# Nanobody mutations at the helical face of a heme-binding protein

A phenylalanine in one of the target's helices was the landmark of the site studied here, flanked by an aliphatic helical surface and an arginine-bearing loop. The target was a heme-binding protein from a Dehalococcoidia bacterium, possibly a single domain of it, and the binder was a 118-residue nanobody. All structures and binding outcomes below came from computation, and none was measured.

Target sequence: MSLTLQEAEKIVDGALAKAAELGIKISAAVLDAGGRLIAFKRMDKATWASVYGSQGKALASVSFGQTSGNLQARAEAPIIRGIAHLEGGHMIPSQGAVPIIRDGSVVGACGVGGGTAQEDEDCANAGLKAIS

Starting nanobody: EVQLQESGGGLVQAGGSLRLSCAASGSGFSALMFGWYRQAPGKQREVVAVILWNSRALYVDSVKGRFTISRDNAKNTVYLQMNSLKPEDTAVYYCNVIDVWKDEPDEWGKGTLVTVSS

Computed backbone of the complex, before any changes:
């Protein structure tokens, strides 16, 4: 069952609500199972780098069906580098994104940029809880 | 530990087709991802296609529409169907595999030569 726009928007809003609680400025992105953008928001004053960080980390998460943080130690593996190349160099295998799993299948991912690595992941997880 | 066995290379005329196979053997697999790479004489090894653990496929632009990567999960085997071959596709083709849920390094096959004559 694929993600709907309404679900993706709730995830993005949940991530931004967590960021406000933490006192940080973020961008949050939700990608579908194919790695294409469904929903995105950037908080006022979030850095421009967070736009690319949120989407790139989400792409890593959905591509591998795991958190993008789990990929950091293996970022130089030929398949991970190959996927990054084939996705135009925009995949970022570093902490801050989590997969969205439904009935055992990866249906998308939520990625966050703008905080520390752990803050970004916490915001992404808070987003997922908004649609549980 | 994963071991890879590649097959299917050979000599073919331009416009022809070949199908490469790469079989993964060993124990303890959970979620394999495979890639096909190629290395032409005097060039660096380059990615050709990757198939994700959920069977989604990605391709380098130069082979889109001509090559198809696929997998048979029951056999832990990846295939590369190469159609409309060009002399530029001449290279040694290598299979690479990683298990995304295990903290183990990726593995390379020994390579299979594809020669496309004009």
């Amino acid at each position: 069952m694929s993600l709907t726009l309404q679900e993706a928007e709730k995830i993005v809003d949940g991530a931004l609500a967590k960021a406000a609680e933490l006192g940080i400025k973020i961008s949050a992105a939700v990608l579908d199972a194919g790695g294409r953008l469904i929903a995105f928001k950037r908080m006022d004053k979030a850095t421009w780098a967070s736009v690319y960080g949120s989407q790139g980390k989400a792409l890593a998460s959905v591509s591998f069906g795991q958190t993008s943080g789990n990929l950091q130690a293996r970022a130089e593996a030929p398949i991970i580098r190959g996927i990054a190349h084939l996705e135009g160099g925009h995949m970022i295998p570093s902490q801050g994104a989590v997969p969205i799993i439904r009935d055992g299948s990866v249906v998308g991912a939520c990625g966050v940029g703008g905080g520390t690595a752990q803050e970004d992941e916490d915001c992404a997880n808070a987003g997922l809880k908004a649609i549980s | 530990e994963v071991q890879l066995q590649e097959s299917g290379g050979g000599l073919v005329q331009a416009g022809g087709s070949l199908r490469l196979s790469c079989a993964a053997s060993g124990s303890g697999f959970s979620a394999l991802m495979f890639g096909w790479y190629r290395q032409a004489p005097g060039k660096q090894r380059e990615v050709v296609a990757v198939i994700l653990w959920n069977s989604r496929a990605l391709y380098v632009d130069s082979v889109k529409g001509r090559f198809t990567i696929s997998r048979d999960n029951a056999k832990n085997t990846v295939y590369l169907q190469m159609n409309s071959l060009k002399p530029e596709d001449t290279a040694v083709y290598y299979c690479n595999v990683i298990d995304v849920w295990k903290d183990e390094p990726d593995e390379w096959g020994k390579g299979t030569l594809v020669t496309v004559s004009s």

Numbering runs sequentially along each chain, without an antibody scheme. In each round, a script mutated the parent sequence, meaning the best nanobody so far, and the variant was compared with that parent.

## 1. Gly35 and Val97

Tyrosine in place of Gly35, with isoleucine in place of Val97, was predicted to destabilize the complex severely. Both original residues, in CDR1 and CDR3 respectively, only grazed the target's Ile79, and the variant could not be placed reliably. There may have been no room for larger side chains.

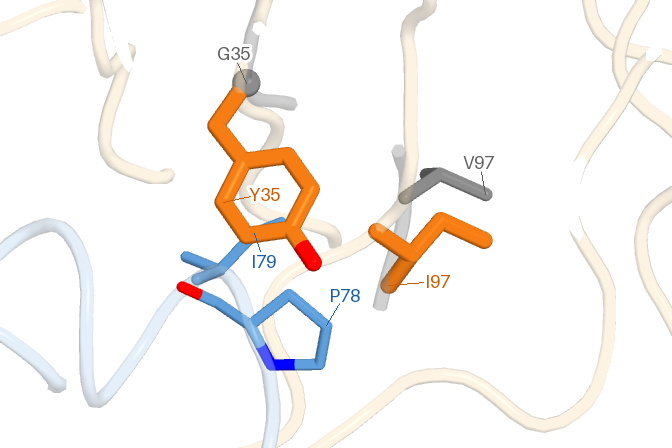
Tyr35 and Ile97 overlaid on the parent pose near target Pro78 and Ile79, with old side chains gray, new ones orange and target residues blue. The close-ups each come from a single predicted structure, whose polar contacts are dashed; the text counts only contacts that most of the models share.

## 2. Leu58 and Tyr59

Glutamate in place of Leu58 and valine in place of Tyr59, both in CDR2, ranked far worse. Leu58 had rested against the target's Ile83, Leu86 and Glu87, whereas Tyr59 only brushed Leu86. No dependable pose emerged. A carboxylate would plausibly suit neither the hydrocarbon surface nor the neighboring acid, although the mutations were not separated.

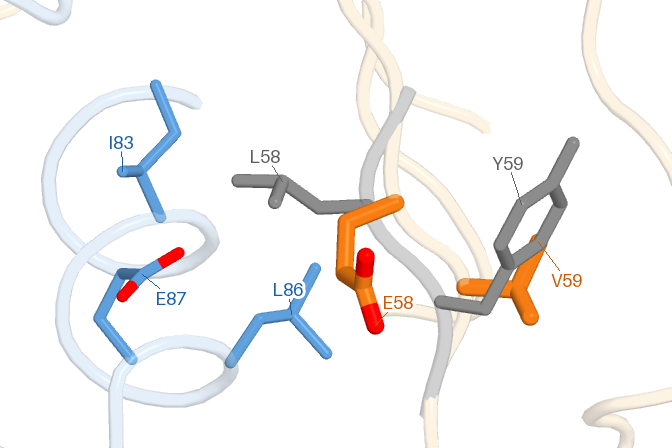
Glu58 and Val59 overlaid on the parent pose beside target Ile83, Leu86 and Glu87.

## 3. Asn96 and Asp106

With proline in place of Asn96 and tyrosine in place of Asp106, the nanobody underperformed badly in silico. Both CDR3 residues had contacted the target's Pro78, and Asn96 also met Ile79. The new binding mode was uncertain, perhaps because proline distorted the backbone or tyrosine crowded the site.

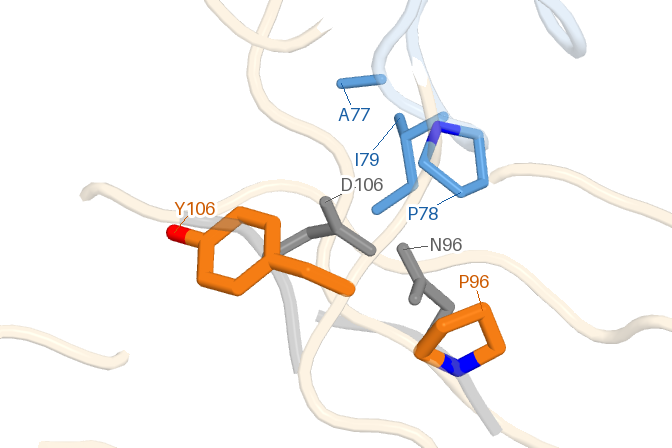
Pro96 and Tyr106 overlaid on the parent pose near target Ala77, Pro78 and Ile79.

## 4. Trp101

Phenylalanine in place of Trp101 ranked about level with the parent and was not retained. The CDR3 tryptophan had touched the target's Gly65 and Gln66; the smaller ring reached only Gly65, which the binder's Trp53 no longer contacted. These peripheral contacts apparently contributed little.

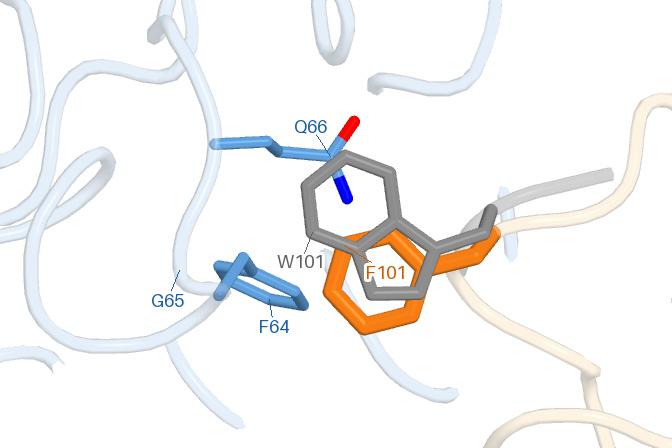
Phe101 replacing tryptophan beside target Phe64, Gly65 and Gln66.

## 5. Gly35 and Asp106

Alanine in place of Gly35, together with glutamate in place of Asp106, was predicted to bind far more weakly. The parent residues lay by the target's Ile79 and Pro78, respectively, and the variant had no trustworthy pose. Each mutation added just one carbon, suggesting a tight fit at one or both positions.

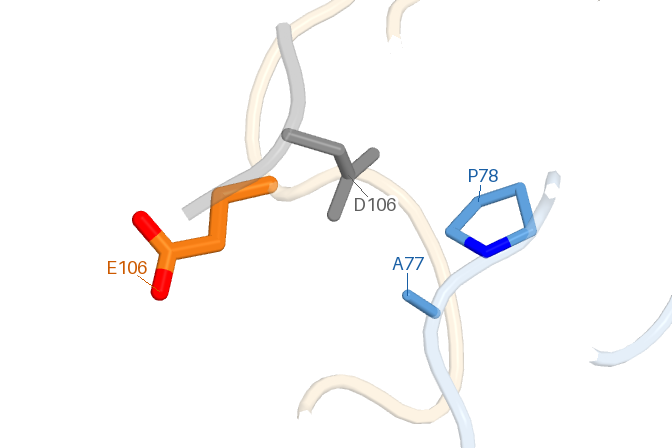
Glu106 overlaid on the parent pose near target Ala77 and Pro78.

## 6. Leu58 and Asp106

A variant with serine in place of Leu58 and glutamine in place of Asp106 ranked far worse. Its position on the target was unresolved. Serine would cover less of the target's Ile83 and Leu86, while glutamine lengthened and neutralized the side chain next to Pro78. Either could have been responsible.

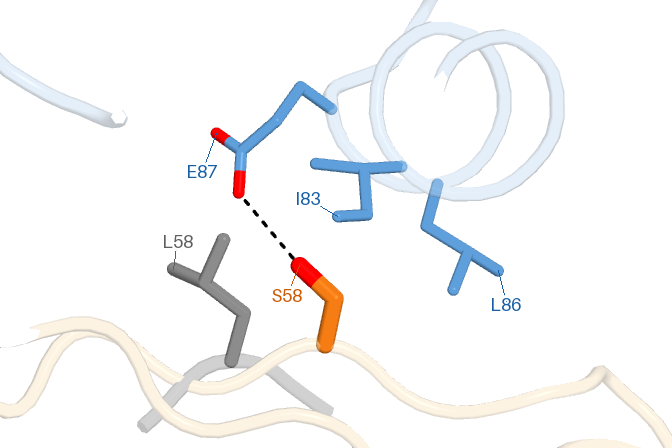
Ser58 replacing leucine, with target Ile83, Leu86 and Glu87.

## 7. Arg56

Tryptophan in place of Arg56 underperformed in silico. The CDR2 arginine had lain against the target's loop residue Gly34, and the variant yielded no reliable pose. A flexible, charged side chain may suit this edge better than a rigid aromatic one.

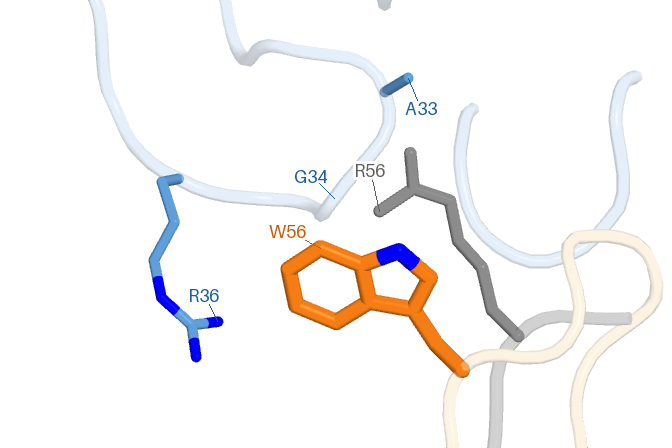
Trp56 replacing arginine, with target Ala33, Gly34 and Arg36.

## 8. Met33 and Tyr59

Asparagine in place of Met33, with arginine in place of Tyr59, was predicted to stabilize the complex greatly, and this variant became the parent sequence. In CDR1, methionine had contacted the target's Phe64 and Ile79. Asparagine kept Phe64, reached Ile83 and hydrogen-bonded to the backbone of Ser63. Arg59, like the tyrosine, scarcely met the target's Leu86.

The binder's Trp53 and Asn96 also gained hydrogen bonds to the target backbone, at Val62 and Ile79 respectively. A short amide satisfying an exposed backbone group offered a plausible explanation, but its effect was not isolated.

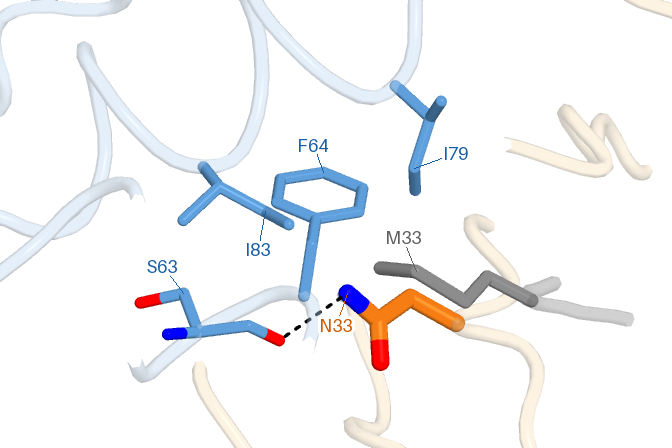
Asn33 replacing methionine among target Ser63, Phe64, Ile79 and Ile83.

## 9. Asn33 and Arg59

Glutamine in place of Asn33 and serine in place of Arg59 ranked far below the new parent. Glutamine still touched the target's Phe64 but lost Ile83 and the Ser63 hydrogen bond, and the binder's Val100 lost its backbone bond to target Arg74. Position 59 remained marginal, so the likelier cause was an amide held too far out by the extra methylene.

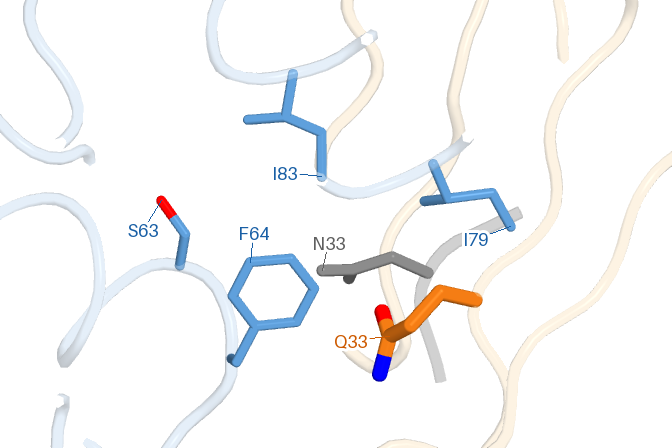
Gln33 replacing asparagine among target Ser63, Phe64, Ile79 and Ile83.

## 10. Phe34 and Asn96

The combination of methionine in place of Phe34 and isoleucine in place of Asn96 was predicted to bind much more weakly. No convincing pose was found. Isoleucine could not reproduce the asparagine side chain's hydrogen bonding at the target's Ile79 backbone. Phe34, in CDR1, hardly touched Ile79, but its replacement might have disturbed the nanobody's own packing.

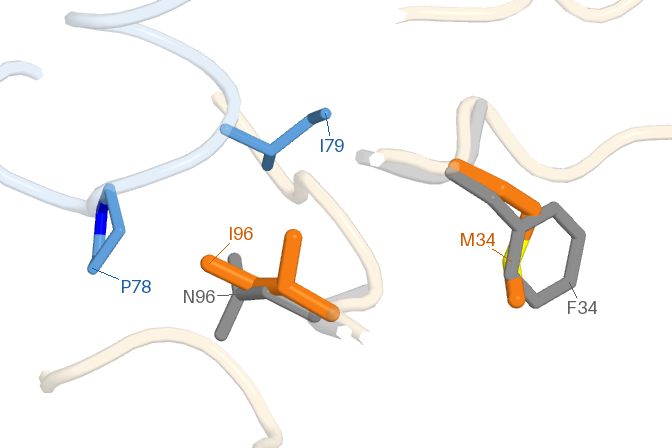
Ile96 and Met34 overlaid on the parent pose near target Pro78 and Ile79.

## 11. Leu52

Tyrosine in place of Leu52 ranked worse. The CDR2 leucine had sat against the target's Ile83, whereas tyrosine contacted Ser63 and Phe64 and hydrogen-bonded to Glu87. The pose shifted, however: the binder's Asn33 left target Phe64 and Ile83, and its framework Tyr37 lost a hydrogen bond to the Pro78 backbone. The new contacts apparently did not repay this displacement.

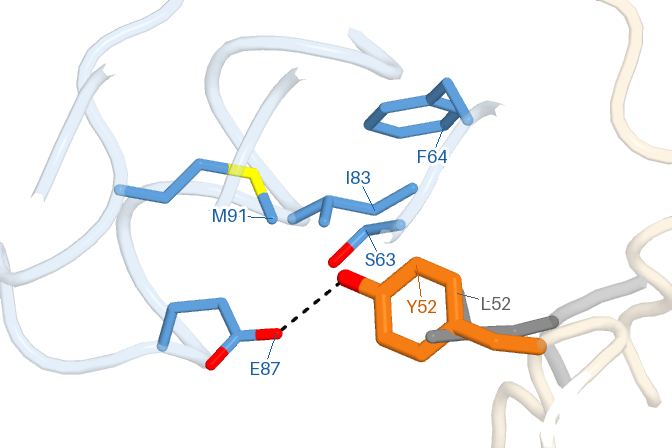
Tyr52 replacing leucine near target Ser63, Phe64, Ile83 and Glu87.

## 12. Phe34

Arginine in place of Phe34 was predicted to destabilize the complex markedly. The pose became uncertain, which the phenylalanine's faint contact with target Ile79 could not explain. This position usually points into the nanobody core, where a charge would probably disrupt the fold.

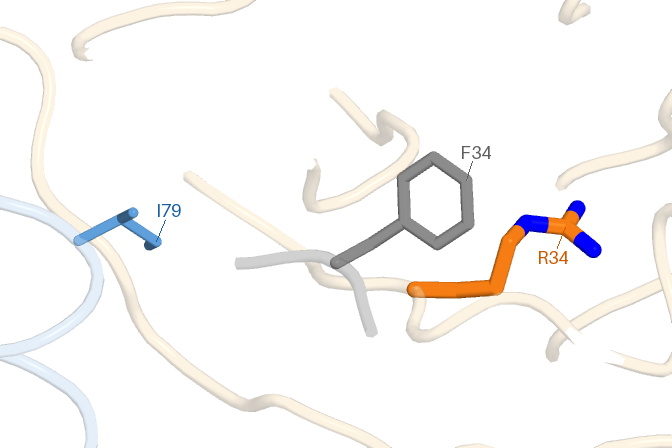
Arg34 replacing phenylalanine, with target Ile79.

## 13. Arg59 and Trp101

With tyrosine in place of Arg59 and lysine in place of Trp101, the variant outperformed its parent in silico and was carried forward. The restored tyrosine only skimmed the target's Leu86, and lysine preserved the contact with Gln66.

The larger change lay around the target's Arg74. It gained a salt bridge to the binder's Asp103 and a hydrogen bond to the Glu104 backbone, while losing bonds to the Asp99 and Val100 backbones. The binder's Asn96 also lost its bond to target Ile79. A rearranged CDR3 may have accounted for the improvement, though neither mutation could be credited alone.

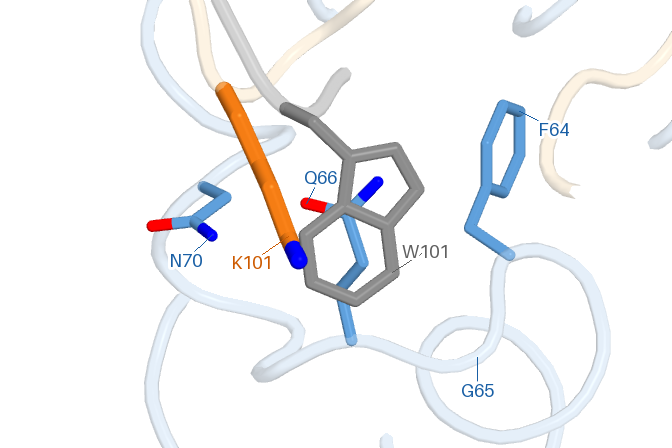
Lys101 replacing tryptophan near target Phe64, Gly65, Gln66 and Asn70.

## 14. Asn54 and Asn96

Valine in place of Asn54 and phenylalanine in place of Asn96 underperformed by a wide margin in silico. In CDR2, Asn54 had hydrogen-bonded to the backbone of target Ala33, while Asn96 had adjoined Pro78. The variant could not be positioned with confidence. Lost polar bonding and excess bulk were both plausible causes.

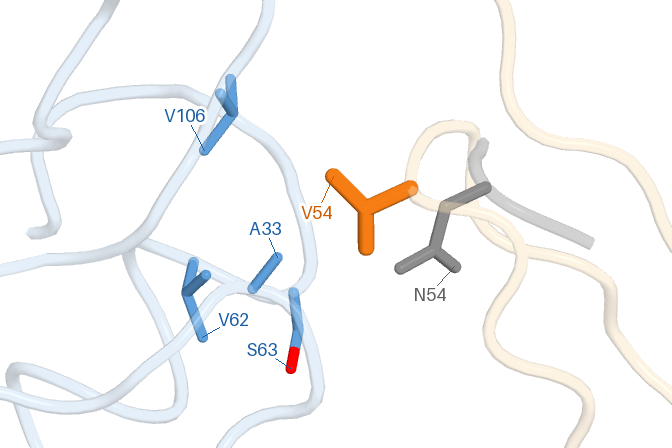
Val54 replacing asparagine, with target Ala33, Val62, Ser63 and Val106.

## 15. Val50

The nanobody with isoleucine in place of Val50 was predicted to bind more tightly and became the parent sequence. This CDR2 position kept its contacts with the target's Ile83 and Leu86 and now reached Gly82, although the binder's Asn33 lost touch with Ile83. The added carbon probably filled the hollow that glycine leaves on the helix.

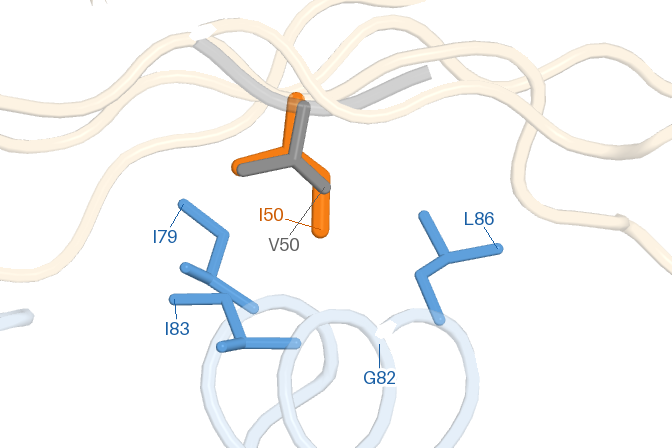
Ile50 replacing valine against target Ile79, Gly82, Ile83 and Leu86.

## 16. Asn54 and Leu58

Phenylalanine in place of Asn54, paired with tryptophan in place of Leu58, ranked far worse. No credible pose remained. The first mutation removed the amide near the target's Ala33 backbone, and the second may have overfilled the space beside Ile83 and Leu86.

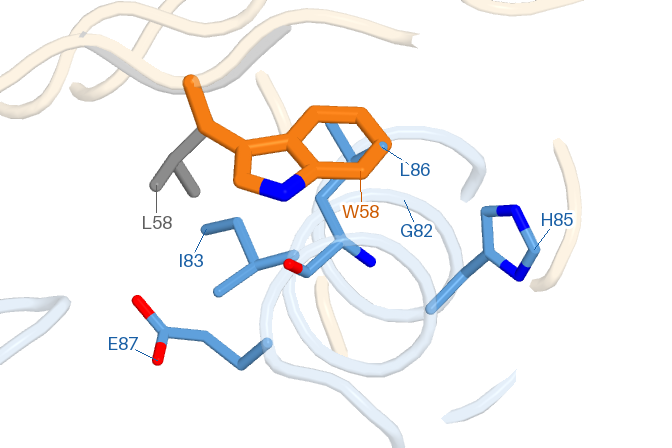
Trp58 overlaid on the parent pose along target Gly82, Ile83, His85, Leu86 and Glu87.

## 17. Asn33 and Lys102

Leucine in place of Asn33 and threonine in place of Lys102 were together predicted to destabilize the complex substantially. Leucine contacted the target's Phe64 and Ile79, as methionine once had, but made no hydrogen bond to Ser63. Thr102 kept the backbone bond to target Arg74, yet CDR3 reverted toward its earlier bonding pattern and lost the Asp103 salt bridge. Either polar loss could have mattered.

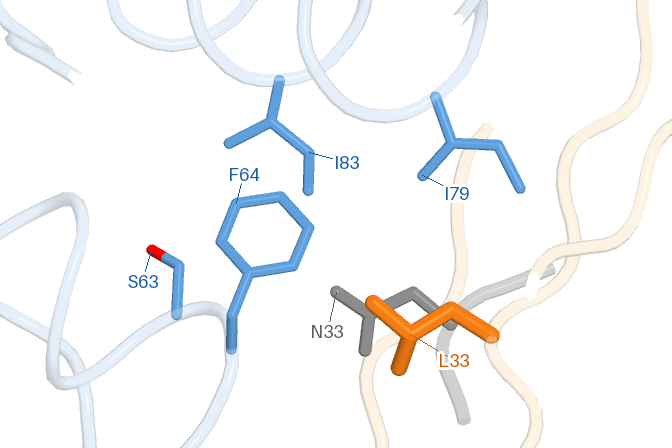
Leu33 replacing asparagine among target Ser63, Phe64, Ile79 and Ile83.

## 18. Ile50

Aspartate in place of Ile50 was predicted to bind far more weakly. It touched the target's Ile79 instead of Gly82, Ile83 and Leu86, and the nanobody shifted, losing the hydrogen bonds from its Asn33 and Tyr37 to target Ser63 and Pro78. The cost of burying a charge against a nonpolar helix was the likely reason.

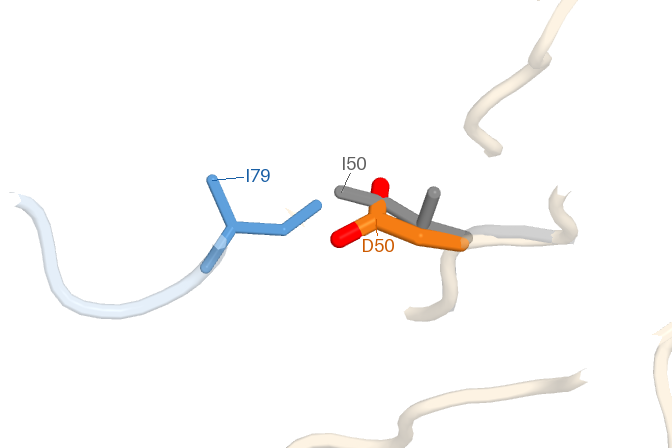
Asp50 near target Ile79, with the parent nanobody overlaid on the new pose.

## The resulting design and the preferences of the site

The best design came from round 15 and differed from the start by Asn33, Ile50 and Lys101. It ranked far better than the starting nanobody, and its interface was predicted with confidence.

Final nanobody: EVQLQESGGGLVQAGGSLRLSCAASGSGFSALNFGWYRQAPGKQREVVAIILWNSRALYVDSVKGRFTISRDNAKNTVYLQMNSLKPEDTAVYYCNVIDVKKDEPDEWGKGTLVTVSS

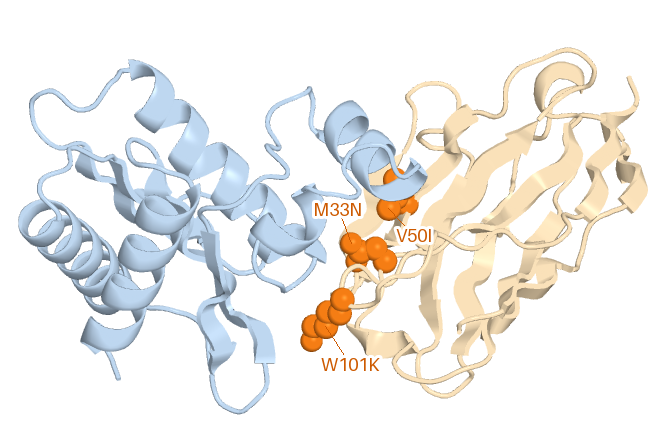
The final complex, with the target pale blue, the binder pale orange and the side chains that differ from the start as orange spheres.

The predictions favored medium-sized aliphatic side chains against the target's Gly82, Ile83 and Leu86, supplied by the binder's Ile50, Leu52 and Leu58. Around target Phe64, they favored nonpolar contact from Trp53 and Val100, with a short amide at position 33 to reach the Ser63 backbone. The binder's Tyr37, Trp53 and Asn54 bonded to other target backbone groups, while its Asn96, Asp106 and Trp108 enclosed target Pro78. CDR3 met the target's Arg74 with backbone groups and the acidic Asp103, and the binder's Arg56 paired with target Glu87.

Binder positions 59 and 101 appeared more permissive. The clearest things to avoid in the models were aspartate at 50, arginine at 34 and bulky aromatics at 52 or 56. Replacing Gly35, Asn54, Leu58, Asn96 or Asp106 was also disfavored, although that evidence came only from paired mutations.